# A nanobody against a bacterial response regulator

Our starting design is a nanobody that lies along a helix of its target, a two-component response regulator from Gammaproteobacteria.

Target: MRSKLLIVEGNQDIAGILADYFEVQGAEVDFATNGELGFKLALESNFDAIILDLMLPKMDGLSVAKELRKQGCTTPILMLTALDDKQDLLNGFESGADDYLAKPFDLDVLNARISALIKRQQGRRSLRHIKIRQPRVKHG

Starting nanobody: QVQLQESGGGLVQAGGSLRLSCVASGRSISDYTMVWFRQAPGKERKFVAAIHRSNTMYAESVKGRFTISRDNAKNTVHLQMNSLKPEDTAVYYCHSGDGSKKHHYWGKGTQVTVSS

Co-folded model of the target and the binder:
Amino acid sequence: MRSKLLIVEGNQDIAGILADYFEVQGAEVDFATNGELGFKLALESNFDAIILDLMLPKMDGLSVAKELRKQGCTTPILMLTALDDKQDLLNGFESGADDYLAKPFDLDVLNARISALIKRQQGRRSLRHIKIRQPRVKHG
Amino acid sequence: QVQLQESGGGLVQAGGSLRLSCVASGRSISDYTMVWFRQAPGKERKFVAAIHRSNTMYAESVKGRFTISRDNAKNTVHLQMNSLKPEDTAVYYCHSGDGSKKHHYWGKGTQVTVSS
């Protein structure tokens, strides 16, 4: 089954490189060039993971992650952040992001991190039938 | 209609250098992402370097040793490979996509062999 990824990245050149890379890896990729569009697309479609740049026009990545979680979105989020932003890493986890990767980053490491997040979410879905009841329908 | 042709591969001793070229036709490279991938025998194709307009990205294993560049006048992308290691031995492929669309164009590949 092909993974479906949302890439939220304001730099179109970087977005293009990411798209070609992940499509060669077998993924289906959609884009948002700013946080507002990323938020909208993440709610309108089912993605297996979101690659979310922290520094976005209009609506920053922390705000996107927080608002998605408020809307009940459980899609794994990997945040791309600047190397010197230890505090942004901590704020990212408070926002509901599941992992982060500092810029500049290795595309193979990004792929490995994304794959791990998708696999963990699939395992989490399998485990939700153990003693602890969860909603069977994910909120929007 | 899009065609990519690589050249510049060969046999080189460890520590040496090679310069690969990828000539494109049917598409202006200035408007599209151009990527080098490599495939070692028995292994999956792996990302090496990419260029789109002013932005470049490199696999960690090649950073500082390889440089991707382009010559828009000749519609050619180059990969300068310095400080080559036996682990760099692979067929190197030039790739161009149409940005999240289903069209992916590949060259035939050029063999690079690095002897210890």

Numbering is sequential along each chain, not by an antibody scheme. The binder's CDR2 covers target D13, I14 and I17, and CDR1's T33 rests on G16, I17 and D20. Farther along, CDR3 meets target D20, E23 and V24, while framework aromatics touch Y21, V24 and L107. All structures and binding outcomes here are computed, not measured.

## N55E

After N55E in CDR2, how well does this binder bind? Probably better than before. Asparagine hydrogen-bonds to target D13, whereas the longer glutamate reaches N11 and still lies against D13 and I14. Binder S54 takes over bonding to D13, and T33 bonds to the target's G16 backbone. This richer network may explain the gain, and the design becomes the current lead.

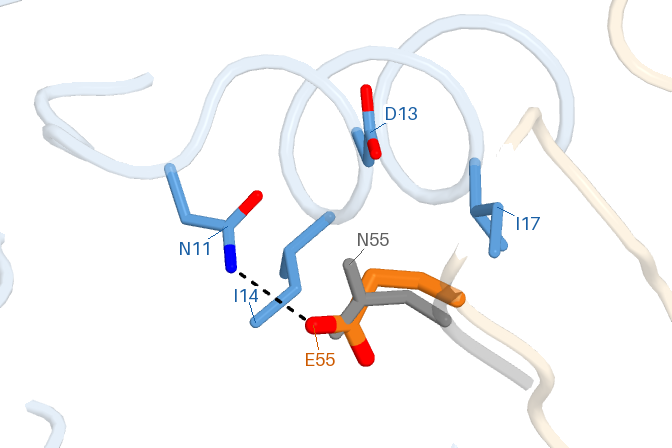
N55E beside target N11, D13, I14 and I17, with the old side chain gray, the new one orange and target residues blue. Dashes in these pictures mark polar contacts in a single prediction; the text goes by what most predictions agree on, which may be fewer bonds.

## R53Y

Suppose R53Y were introduced into CDR2. What would happen to binding? It would probably weaken sharply. Both side chains touch target D13, so the contacts explain little, though tyrosine gives up a positive charge beside that acid. R53 stays.

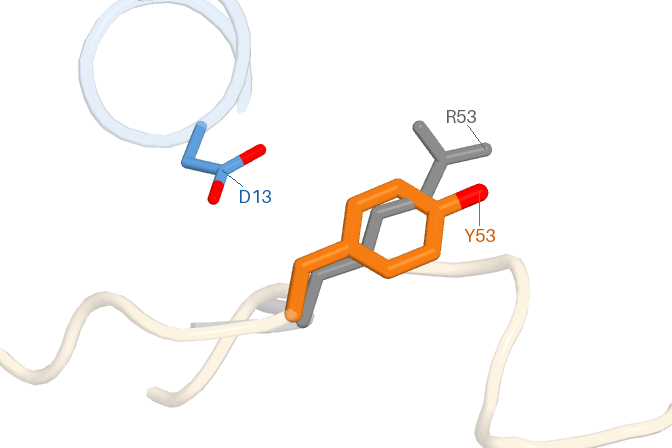
R53Y with target D13.

## R53S, E55Q, M57H and H95F

How would these mutations change engagement with the target? They are predicted to weaken it greatly, leaving no reliable pose. In the current lead, binder M57 sits among target I14, I17, F105 and L107, and H95 bonds to D20. Polar histidine may suit that greasy patch poorly, but we cannot single out a cause.

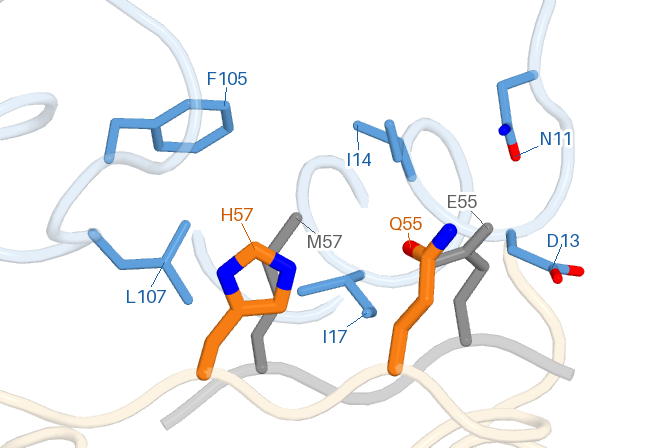
M57H and E55Q near target N11, I14, I17, F105 and L107.

## G99S and S100R

With G99S and S100R in CDR3, how well does the nanobody bind? Probably better. Serine hydrogen-bonds to target E23 where glycine had no lasting contact, and binder K102 gains a bond to the V29 backbone. Position 100 has no stable partner before or after. The serine is a plausible cause, but the pair is tested together, and both join the current lead.

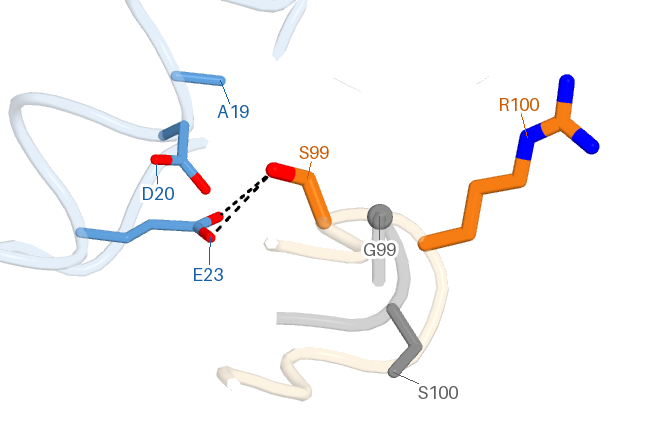
G99S and S100R near target A19, D20 and E23.

## H52L and D98N

Suppose we introduce H52L in CDR2 and D98N in CDR3. What happens? Binding would probably weaken. Leucine keeps histidine's contacts with target D13 and I17 and adds G16, while position 98 stays clear of the target. However, binder S54 loses its bonds to D13 and M57 leaves I14, which may outweigh the added packing. The pair is set aside.

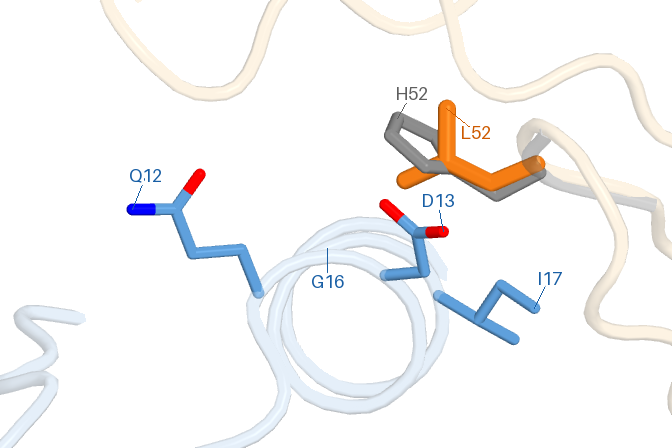
H52L near target D13, G16 and I17.

## A50L, R53E, K102R and H104R

How would this set change engagement? The prediction is far weaker binding, with no dependable pose. R53E replaces a salt bridge to target D13 with like charges, and A50L may crowd I17. The arginines replace binder residues already bonded to target E23. Any of these could contribute.

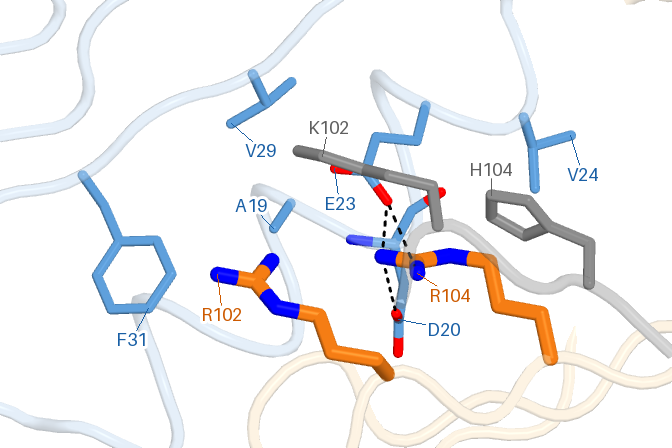
H104R and K102R near target D20, E23 and V29.

## G97A

After G97A in CDR3, how well does the design bind? Probably about as well as before. Alanine, like glycine, only grazes target D20, although binder V35 now touches that residue too. A methyl group seems tolerated, but G97 stays.

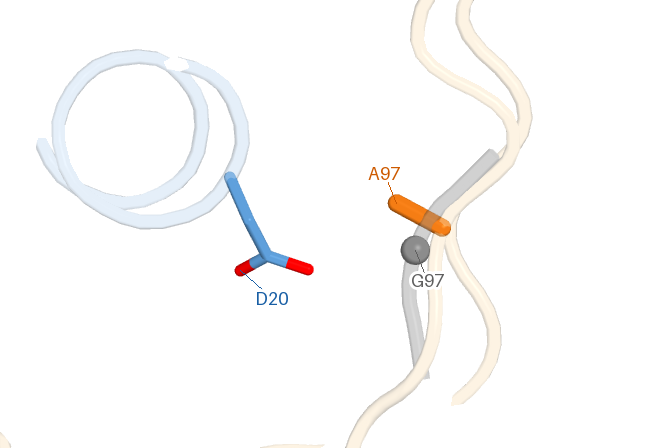
G97A with target D20.

## E55R and H95P

Suppose E55R and H95P were introduced. What would follow? Binding would probably fall steeply. Arginine reaches target I17 but lacks glutamate's bond to N11, and proline keeps histidine's contact with V24 but cannot bond to D20. Binder S54 also releases D13. New framework contacts apparently fail to compensate, and neither mutation is kept.

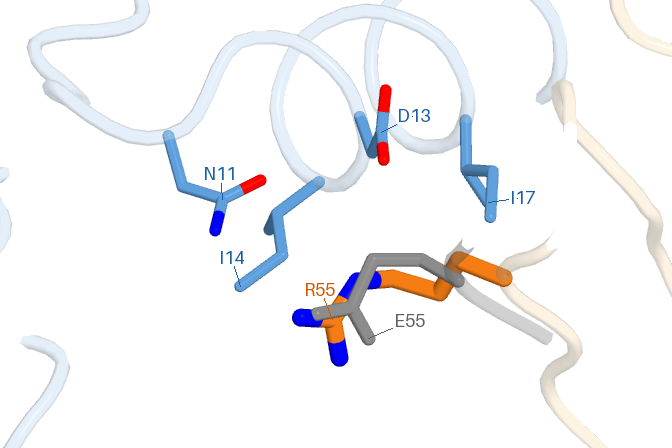
E55R near target N11, D13, I14 and I17.

## T33V, I51A, M57R and G97D

How would these mutations alter engagement? They are expected to weaken it severely, and no trustworthy pose emerges. Valine lacks the hydroxyl with which T33 can bond to the target's G16 backbone, and I51A trims a residue that only brushes I17. M57R brings charge to a hydrophobic patch, while G97D sets an acid beside target D20. Their effects cannot be separated.

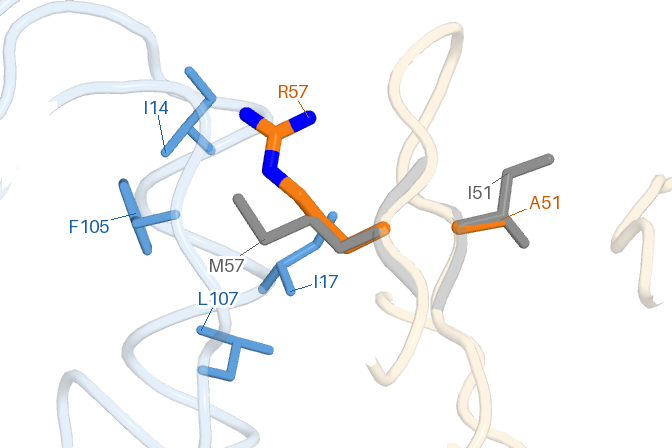
M57R and I51A, laid onto the earlier design's pose, near target I14, I17, F105 and L107.

## I29F, H52L, R53G and D98N

With these mutations across the CDRs, how well does the nanobody bind? Probably better. Leucine again adds target G16, and N98 skims D20. Glycine gives up the salt bridge to D13, and binder S54 loses a bond there, but R100 now rests on target F31 and H104 bonds to D20.

H52L and D98N fared worse as a pair, so I29F, R53G or both make the difference. Position 29 has no stable target contact either way, suggesting that any effect comes through loop shape. All are carried into the current lead.

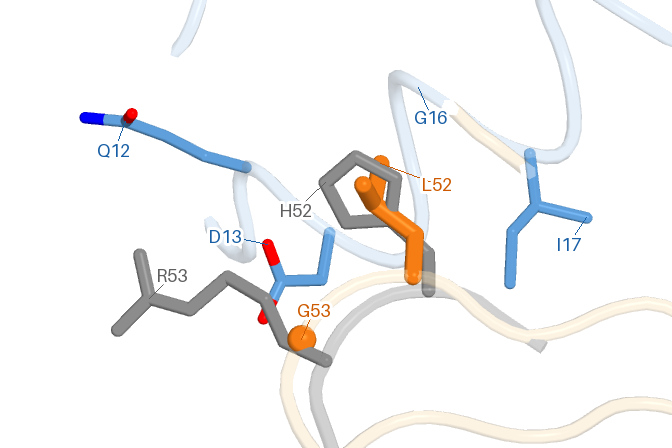
H52L and R53G near target D13, G16 and I17.

## S54D, H95Y, G97H and R100F

Suppose we make these mutations together. What happens to binding? It would probably drop greatly, with no convincing pose. Aspartate places an acid near target D13, and R100F alters the contact with F31. Larger rings at binder positions 95 and 97 may crowd D20, though no cause is isolated.

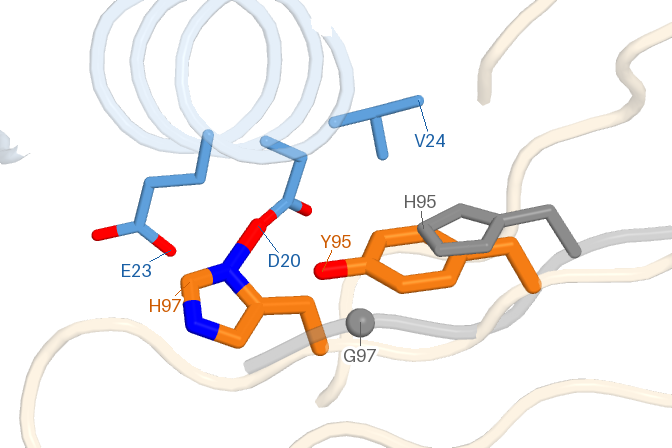
H95Y and G97H near target D20, E23 and V24.

## H95P

How would H95P alone, at the base of CDR3, change engagement? It is predicted to weaken it. Proline still touches target V24 but loses the bond to D20, which binder T33 picks up. Binder A50 and M57 slip off I17 and I14 respectively, perhaps because proline distorts the backbone. H95 stays.

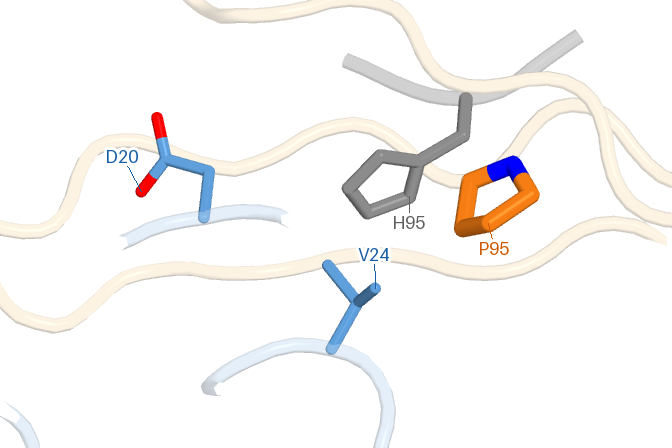
H95P with target D20 and V24.

## H95L

After H95L, how well does this binder bind? Probably about as well as the current lead, which stands. Leucine also touches target V24 and leaves D20 to binder T33, while framework R45 gains a bond to the V24 backbone. Histidine's bond therefore seems replaceable, and proline's cost may lie in its backbone constraints.

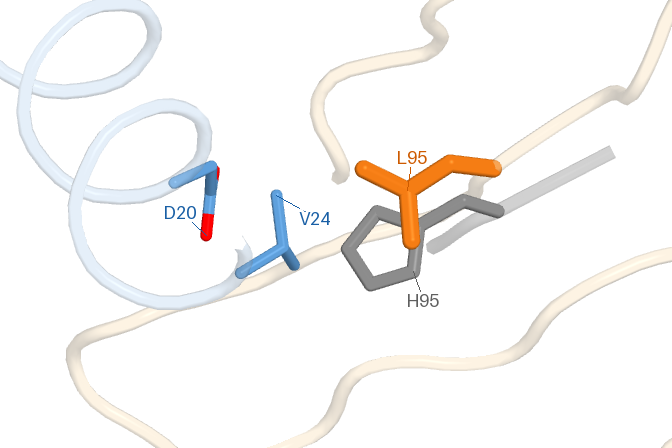
H95L with target D20 and V24.

## T33H and E55Y

Suppose T33H and E55Y were introduced. What would binding do? It would probably weaken a great deal. Histidine keeps target I17 but trades D20 for G16. Tyrosine abandons N11, D13 and I14 and merely brushes K103, P104 and F105. Losing that anchor is a plausible cause, though T33H may share the blame.

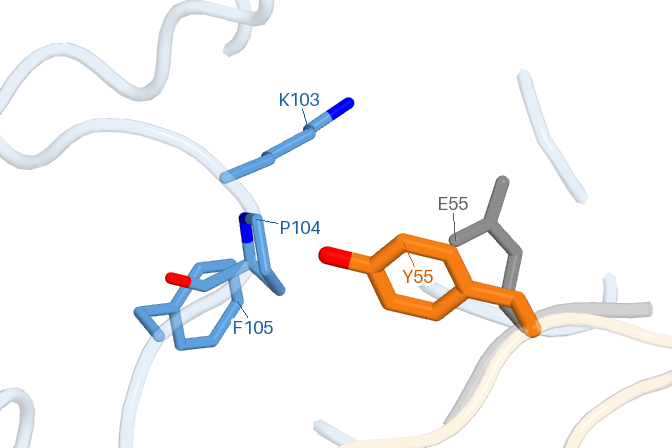
E55Y near target K103, P104 and F105, with the old binder laid onto the new pose.

## S54Y

How would S54Y in CDR2 change engagement? It is predicted to leave it about the same. Serine and tyrosine both only skim target D13, so the ring seems to find room but no useful partner. S54 stays.

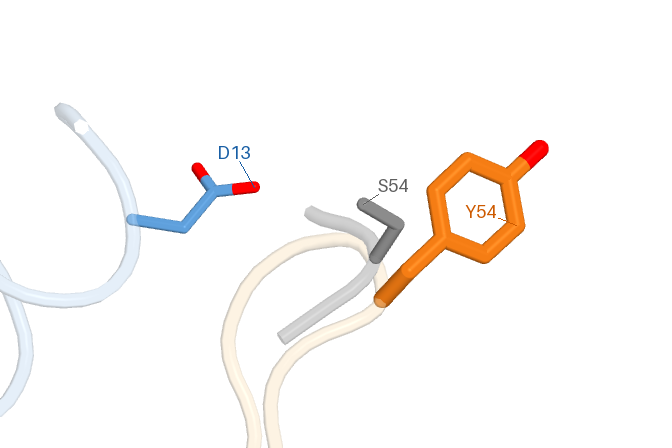
S54Y with target D13.

## L52S

After L52S in CDR2, how well does the design bind? Probably much as before. Serine loses leucine's contact with target G16, keeps I17 and adds a hydrogen bond to D13. The exchange appears even, and L52 stays.

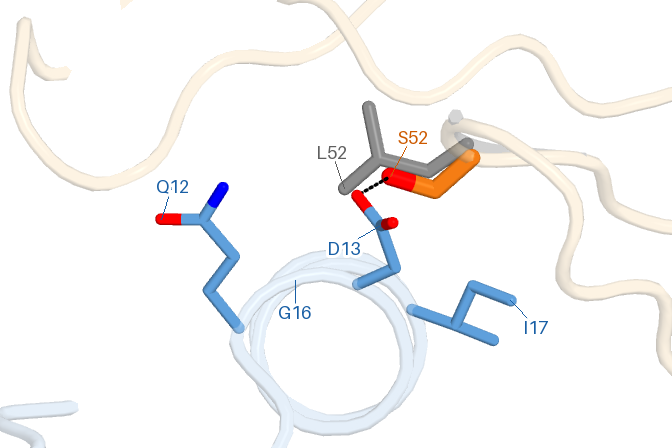
L52S near target D13, G16 and I17.

## G53I and G97N

Suppose we introduce G53I and G97N. What happens? Binding would probably be far weaker, and no pose is credible. The glycines only graze target D13 and D20 respectively, so larger residues may clash or disturb the loops. We cannot tell which matters more.

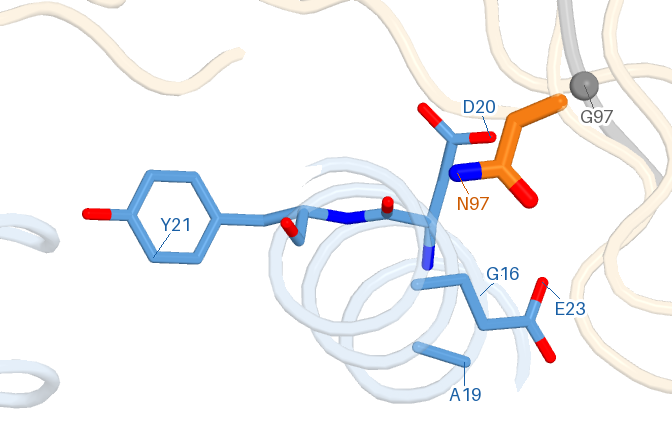
G97N, laid onto the earlier design's pose, near target G16, A19, D20 and E23.

## What this target wants

The best design carries I29F, H52L, R53G, N55E, D98N, G99S and S100R. It has a confidently modelled interface and is predicted to bind far better than the start.

Final nanobody: QVQLQESGGGLVQAGGSLRLSCVASGRSFSDYTMVWFRQAPGKERKFVAAILGSETMYAESVKGRFTISRDNAKNTVHLQMNSLKPEDTAVYYCHSGNSRKKHHYWGKGTQVTVSS

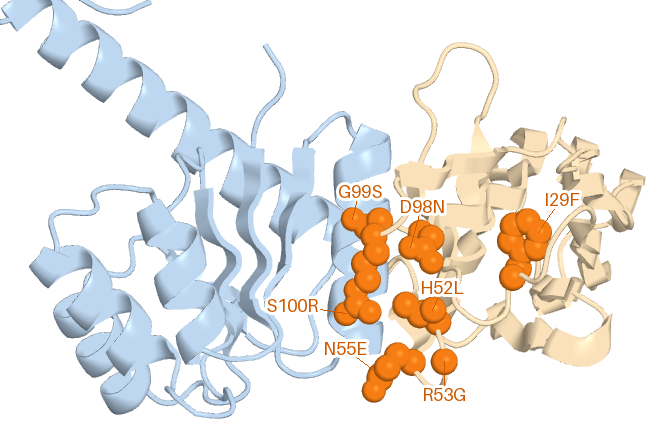
The final complex, with the target pale blue, the binder pale orange and side chains that differ from the start as orange spheres.

The predictions favor a hydrophobic core with polar anchors at its ends. Binder A50, L52 and M57 cover target I17, with M57 also reaching I14, F105 and L107, while framework F37, F47 and W106 cover Y21, V24 and L107. At one end, glutamate at binder position 55 bonds to target N11, the clearest single gain. At the other, donors S99, K102 and H104 meet the acidic E23, and R100 lies on F31.

There is some freedom: binder position 52 accepts leucine or serine, 54 serine or tyrosine, 95 histidine or leucine, and 97 glycine or alanine. The predictions disfavor tyrosine at 53 and proline at 95. Less certainly, since these come only in combinations, they argue against replacing T33, E55 or M57, going beyond alanine at 97, or adding acids beside target D13 and D20, with E55 the exception.